# An antibody interface on CutA

A tryptophan on a β-strand marks this site on CutA, a divalent-cation tolerance protein from Actinomycetes. Around it lie tyrosines, acidic side chains and parts of two helices.

Target sequence: MTAENVVVTTTTDSEDAARSLAAGAIEARLGACAQVLGPVTSVYRWEGAVQTEPEWRVEIKTTARRSEELTAHLLEHHTYDTPEVITTPITGGSPAYLSWLAEETR

Starting antibody Fv: VH: QVQLVQSGAEVKKPGSSVKVSCKASGGSFRKNIISWVRQAPGQGLEWMGGIIIIYDIANYAQKFQGRVTITADESTSTAYMELSSLRSEDTAVYYCARAVKQGGHIRYDVWGKGTTVTVSS VL: QSVLTQPPSVSAAPGQKVTISCSGSSSNIGSYGVSWYQQLPGTAPKLLIYDNKPGSSGIPDRFSGSKSGTSATLGITGLQTGDEADYYCGTNDKSLSLGLVFGGGTKLTVL

Folding the sequences together gives this model.
Amino acid sequence: MTAENVVVTTTTDSEDAARSLAAGAIEARLGACAQVLGPVTSVYRWEGAVQTEPEWRVEIKTTARRSEELTAHLLEHHTYDTPEVITTPITGGSPAYLSWLAEETR
Amino acid sequence: QVQLVQSGAEVKKPGSSVKVSCKASGGSFRKNIISWVRQAPGQGLEWMGGIIIIYDIANYAQKFQGRVTITADESTSTAYMELSSLRSEDTAVYYCARAVKQGGHIRYDVWGKGTTVTVSS
Amino acid sequence: QSVLTQPPSVSAAPGQKVTISCSGSSSNIGSYGVSWYQQLPGTAPKLLIYDNKPGSSGIPDRFSGSKSGTSATLGITGLQTGDEADYYCGTNDKSLSLGLVFGGGTKLTVL
């Protein structure tokens, strides 16, 4: 497989929801570490007009092996009608950190 | 499709409390966001509060803060709204509704039939 | 007291067209999509329109929704006597997280 480690990213509209998603993923051992970032400014088109609003981003480091299950977990616990859950490859990193990542998501 | 079935009408004295139930069927209960909206006789709709069931997080309109408690019981697929310190002005029909949410965009796509609460001495 | 302003009543003859306005602010209609609820006499509200889409597949094409700036409009063409109802607009507000602010309602009479 091309990448053994990935970041799974989701976005929600409150810090409390973001913290809950992050904590739930780690508690289920589906991610090794999650960062909650925000508020961020989301810019998007809605009914032909550009909208802006604050959101909170959750970035979860995990292994590719767990990424499908992590995605399903986030979808199950997300409150949006159509939530963002996207996966990006980690193309490299410090060996000790990547080893720890694999151990915590075993 | 989700359906919401509410408890029956209640007659209450001032100063007491009422607890209205809203049983959801069809679909996954814990995925629901349930809001409570009331309508006094001849008046418009007024949001009271809501709960994100999966997170067990309730939010309340400032007007009702301290008097309203919204909860959910996954084992019975039922949400509850309890309003305390009832006054005659609390006479209304109380609706539960399911919220569909995408960021800050919200709509109530399913409504219960309402529970009439009459507060009289 | 409603946060959003609607006319208290509108009327028209069967077969005609009406519009129902809903005025708000940048903190609500200007920021979030608007939904419209039909309340037939003695019944619960029903989602009729959200944004510019029908609330369900059973909603006739003669109901439409639009918004511009801080105002939204419900359009109803081909009026029928069964359309007599109260109509409410609703949207989120930046002061809320799970709720809607509503208009005061508009009573539609089909003469």

All structures and binding outcomes here are computed, not measured. Residues marked HC or LC belong to the antibody's heavy or light chain, numbered sequentially along each, and unmarked residues belong to CutA. Each step mutates the parent sequence, the best design up to that point, and is compared with it.

## CDR-H3 and neighbouring loops

Step 1 combines HC I54Q and HC H105K, and predicted binding is reduced. In the parent sequence, HC Ile54 in CDR-H2 rests against His77, while HC His105 in CDR-H3 lies against Tyr44 and Trp46 and hydrogen-bonds to Tyr44. Flexible polar chains may replace these contacts poorly, but the mutant has no reliable pose, and the two effects cannot be separated.

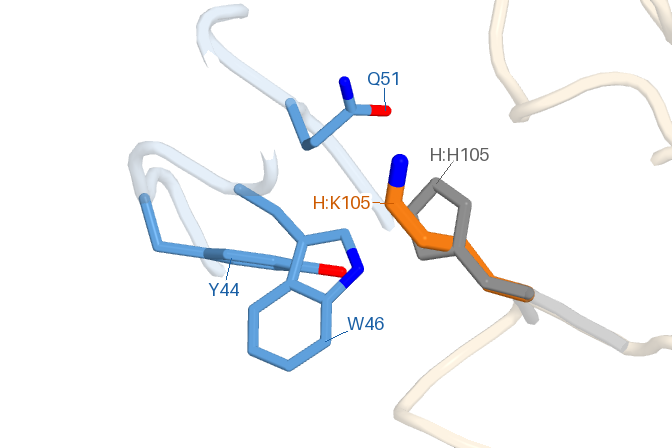
HC H105K beside Tyr44, Trp46 and Gln51, with the old side chain gray, the new one orange and target residues blue. Throughout, dashed lines are the polar contacts of just the one model drawn; the discussion ignores those that don't recur across predictions.

Step 2 makes HC V100P, LC G30K and LC G33R, for a predicted loss. HC Val100 sits against Asp81, and the CDR-L1 glycines, LC Gly30 and LC Gly33, only graze Gln51 and Trp46, respectively. Long side chains might crowd this edge, though the mutant's placement is too uncertain to tell.

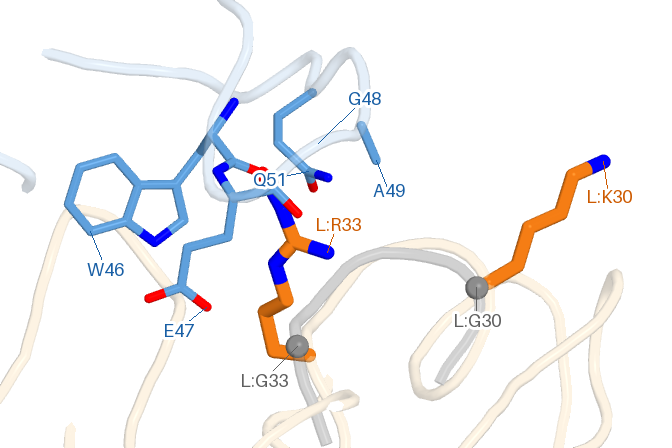
LC G33R and LC G30K near Trp46, Glu47 and Gln51.

Step 3 tries HC V100L alone, and predicted binding falls. Leucine adds hydrocarbon beside Asp81 with nothing to complement its charge. No dependable pose emerges to confirm that explanation.

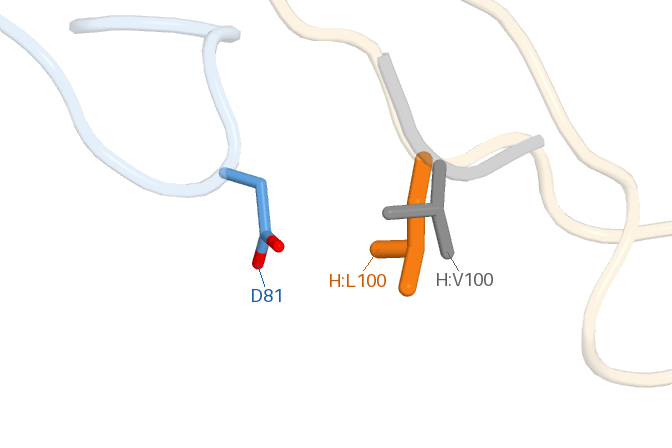
HC V100L next to Asp81.

In step 4, HC V100P by itself gives a predicted loss, again without a trustworthy pose. Proline cannot pair with Asp81 either, and it restricts the backbone. Since it is harmful alone, step 2 says little about the LC mutations.

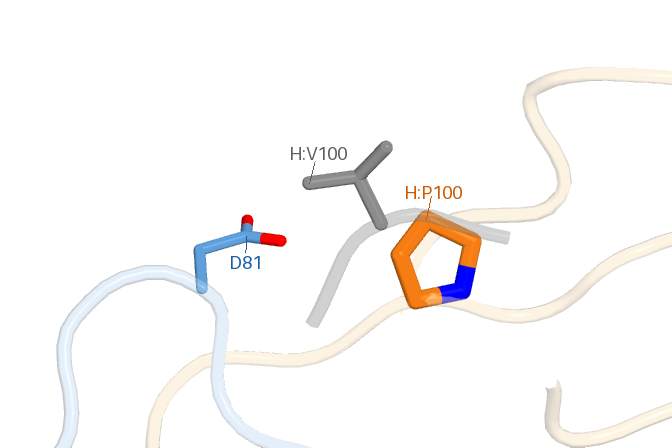
HC V100P next to Asp81.

Step 5 introduces HC G103R, and the predicted gain is large. The glycine, in CDR-H3, only brushes Asp13, Glu53, Glu55 and Tyr80. Arginine packs against Tyr44, Glu53, Glu55 and Tyr80 and forms a salt bridge with Glu55. A long chain with a positive tip appears well suited to this aromatic, acidic patch, even though HC Ile33 and HC Tyr55 lose some packing elsewhere. This design becomes the parent sequence.

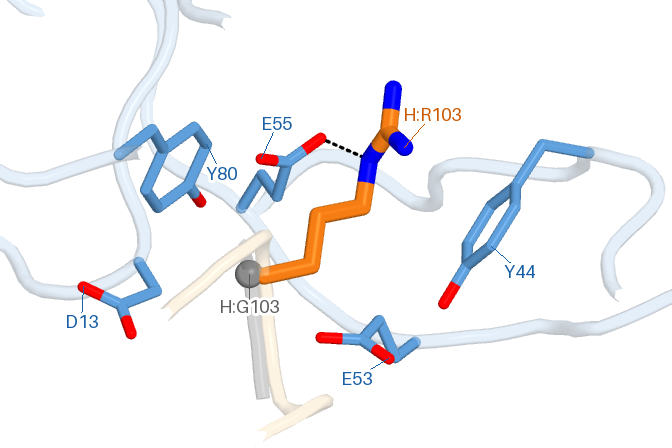
HC G103R among Asp13, Tyr44, Glu53, Glu55 and Tyr80.

Step 6 pairs HC I33V with HC R103I, and predicted binding is sharply reduced. The valine, in CDR-H1, makes firmer contact with Thr79. The isoleucine touches the same residues as the arginine, but the Glu55 salt bridge disappears, as does the hydrogen bond from the HC Gly104 backbone to Glu53. Packing alone seems insufficient here, although the valine may share the blame.

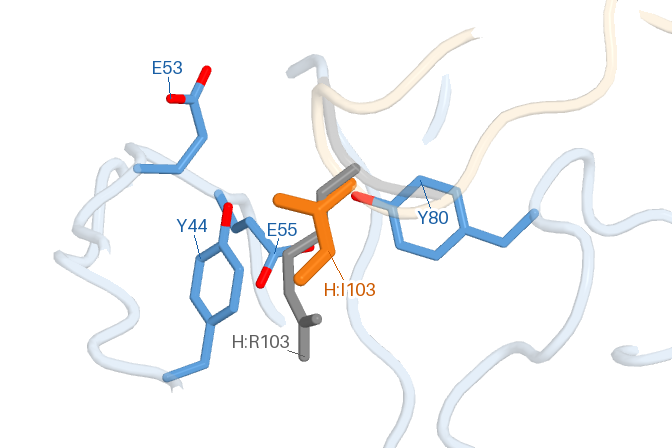
HC R103I among Tyr44, Glu53, Glu55 and Tyr80.

## The flanks: CDR-L1 and the heavy-chain loops

With LC G33H, step 7 produces a large predicted loss. Histidine packs against Trp46 and hydrogen-bonds to it, where glycine hardly reaches. However, CDR-H3 shifts toward Asp13: HC Gln102 leaves Trp46, HC Val100 leaves Asp81, and HC Lys101 loses its backbone hydrogen bond to Asp81. The bulky ring probably buys its local contacts by unseating the central loop.

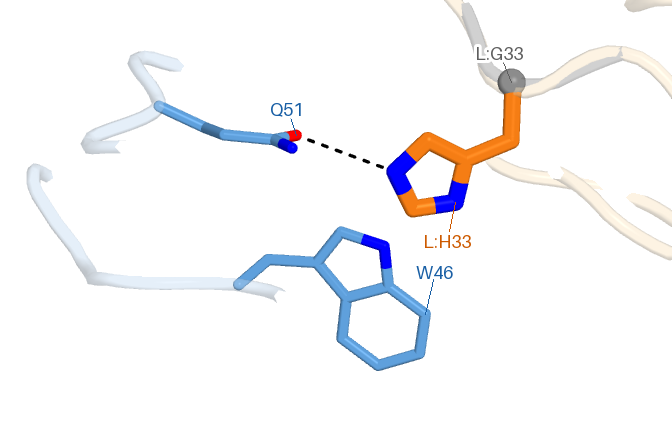
LC G33H near Trp46 and Gln51, with the old binder laid onto the new pose.

Step 8 combines HC Y55D and HC G104R, and predicted binding is essentially unchanged. HC Tyr55 in CDR-H2 lies against Ala17, Ser20 and Thr79 and hydrogen-bonds to the His77 backbone, whereas the shorter aspartate makes only glancing contact. HC Arg104 skims Asp13 and Glu53 and lacks the glycine's backbone bond to Glu53. The contacts do not explain why these losses cost so little, and neither mutation is kept.

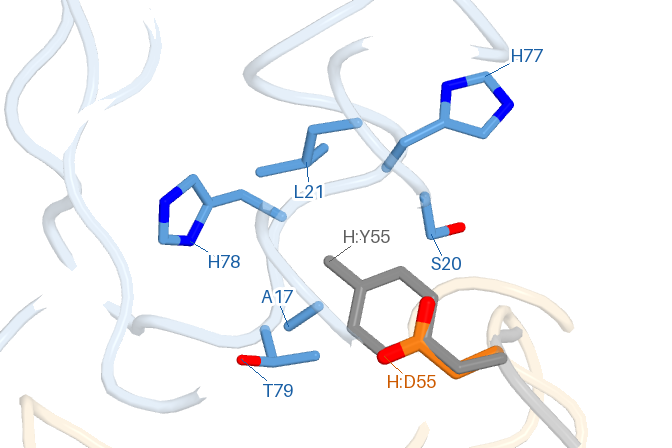
HC Y55D near Ala17, Ser20, His77 and Thr79.

Step 9, LC Y32E, lowers predicted binding. The CDR-L1 tyrosine scarcely meets Glu53, but glutamate puts a negative charge close to it. Repulsion plausibly outweighs the extra packing gained by HC Lys101 and LC Asn52.

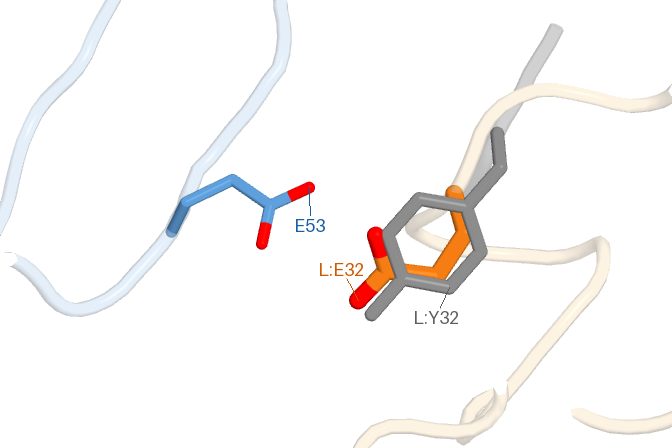
LC Y32E beside Glu53.

Step 10 brings together HC S28H, HC I54T and HC K101D, and a large predicted loss follows. HC Asp101 keeps the backbone bond to Asp81 and touches Tyr80, but it sets like charge against Asp13, the lysine's salt-bridge partner. HC Thr54 loosens the contact with His77, and HC His28 loses the serine's faint contact with Glu76. CDR-H3 also loses contacts with Glu53. The charge reversal is a likely culprit, but it is not tested alone.

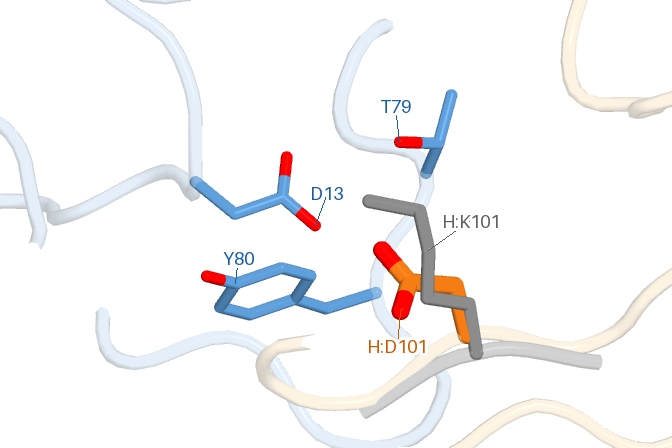
HC K101D near Asp13, Thr79 and Tyr80.

In step 11, HC Y55H, HC V100R and LC G33S together improve predicted binding. HC His55 retains the bond to the His77 backbone and adds one to Ser20, while packing against Ala17, Ser20, Leu21 and His77. HC Arg100 turns valine's simple contact with Asp81 into a salt bridge. LC Ser33 hydrogen-bonds to Trp46 with much less bulk than the histidine of step 7. Any of these could contribute, and all three enter the parent sequence.

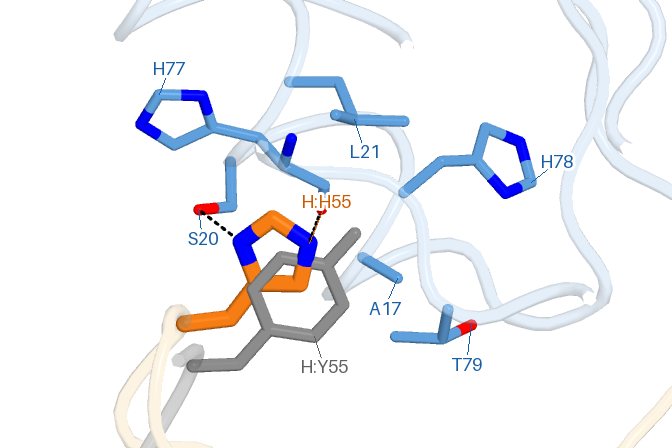
HC Y55H near Ala17, Ser20, Leu21 and His77.

## Around Glu47, Asp81 and Glu76

Step 12 makes LC N52K in CDR-L2, with no appreciable change in predicted binding. Asparagine and lysine both sit at the fringe of Glu47, and no salt bridge forms. A nearby opposite charge apparently offers little unless it engages. The parent sequence stays.

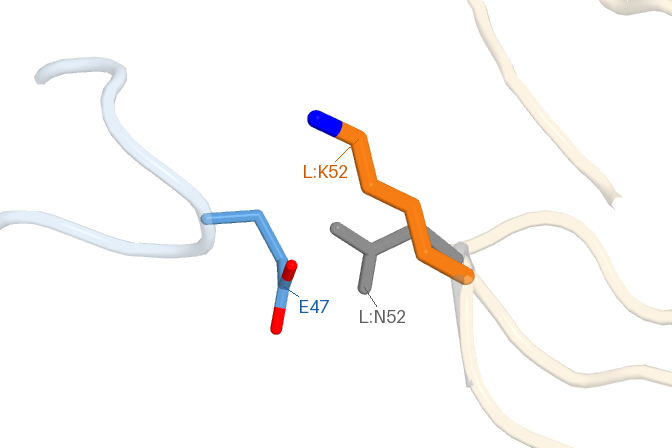
LC N52K near Glu47.

Step 13, HC R100L, causes a large predicted loss. The salt bridge to Asp81 is gone, and leucine finds no lasting contact with CutA. This single mutation supports the value of arginine here and agrees with leucine's poor showing in step 3.

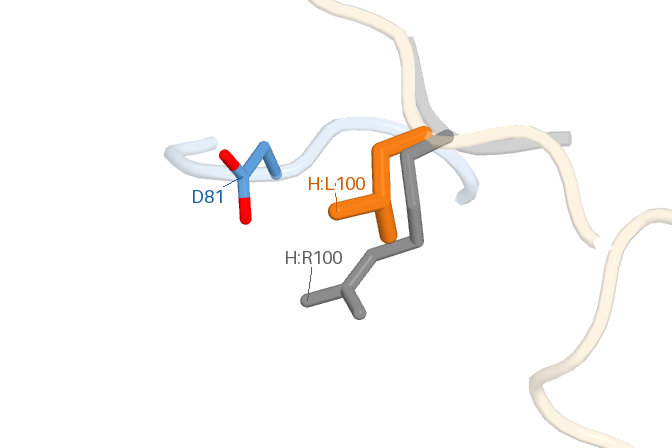
HC R100L next to Asp81.

After HC S28T in step 14, predicted binding is about the same. Serine and threonine at this CDR-H1 position both just skim Glu76. HC Arg30 gains a salt bridge to Glu76 without evident benefit, and the mutation is dropped.

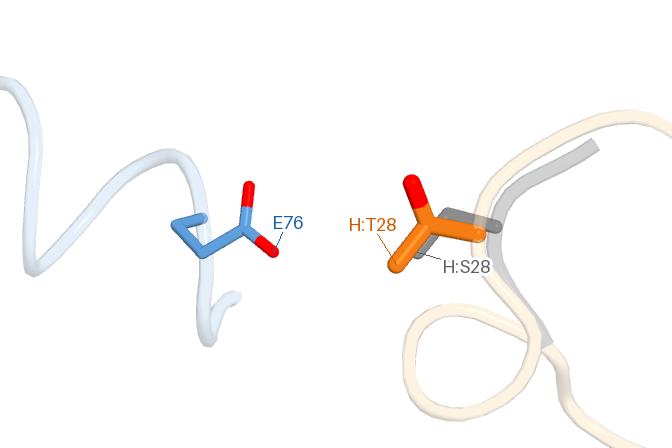
HC S28T near Glu76.

Step 15 combines LC D51K and LC K53H in CDR-L2, giving a predicted gain. LC Asp51 hydrogen-bonds to Trp46 but holds a negative charge near Glu47. Lysine gives up that bond and packs against both residues, and LC Ser33 gains a hydrogen bond to Glu47. Meanwhile, LC His53 loses the former lysine's salt bridge to Glu47 and makes no steady contact. Relief of repulsion is a reasonable explanation, though neither mutation is isolated. Both are kept.

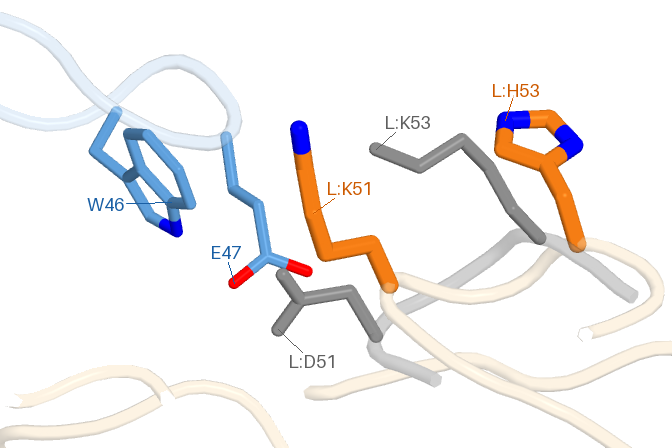
LC D51K and LC K53H near Trp46 and Glu47.

## The whole interface

The design from step 15 is the best overall, with a confidently modelled interface and a large predicted gain over the start. It carries HC Y55H, V100R and G103R, and LC G33S, D51K and K53H.

Final Fv: VH: QVQLVQSGAEVKKPGSSVKVSCKASGGSFRKNIISWVRQAPGQGLEWMGGIIIIHDIANYAQKFQGRVTITADESTSTAYMELSSLRSEDTAVYYCARARKQRGHIRYDVWGKGTTVTVSS VL: QSVLTQPPSVSAAPGQKVTISCSGSSSNIGSYSVSWYQQLPGTAPKLLIYKNHPGSSGIPDRFSGSKSGTSATLGITGLQTGDEADYYCGTNDKSLSLGLVFGGGTKLTVL

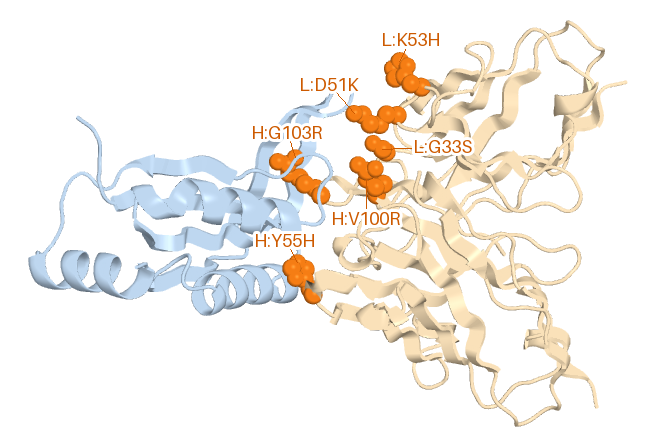
The final complex, with CutA pale blue, the antibody pale orange and side chains that differ from the start as orange spheres.

The predictions favor a positively charged CDR-H3 whose side chains reach specific carboxylates. The clearest evidence is for HC Arg103, which lies against Tyr44 and Tyr80 and pairs with Glu55, and for HC Arg100 at Asp81. HC Lys101 pairs with Asp13 and HC Arg107 with Asp81, while HC Gln102 and HC His105 supply hydrogen bonds and cover Trp46.

On the flanks, the favored design has a hydrophobic side chain at HC 54, a hydrogen-bonding ring at HC 55, a small polar residue at LC 33 and lysine at LC 51, although the evidence for these choices comes mostly from combined mutations. The predictions argue against acidic side chains facing Asp13, Glu47 or Glu53, leucine or proline at HC 100, and bulk at LC 33 beside Trp46.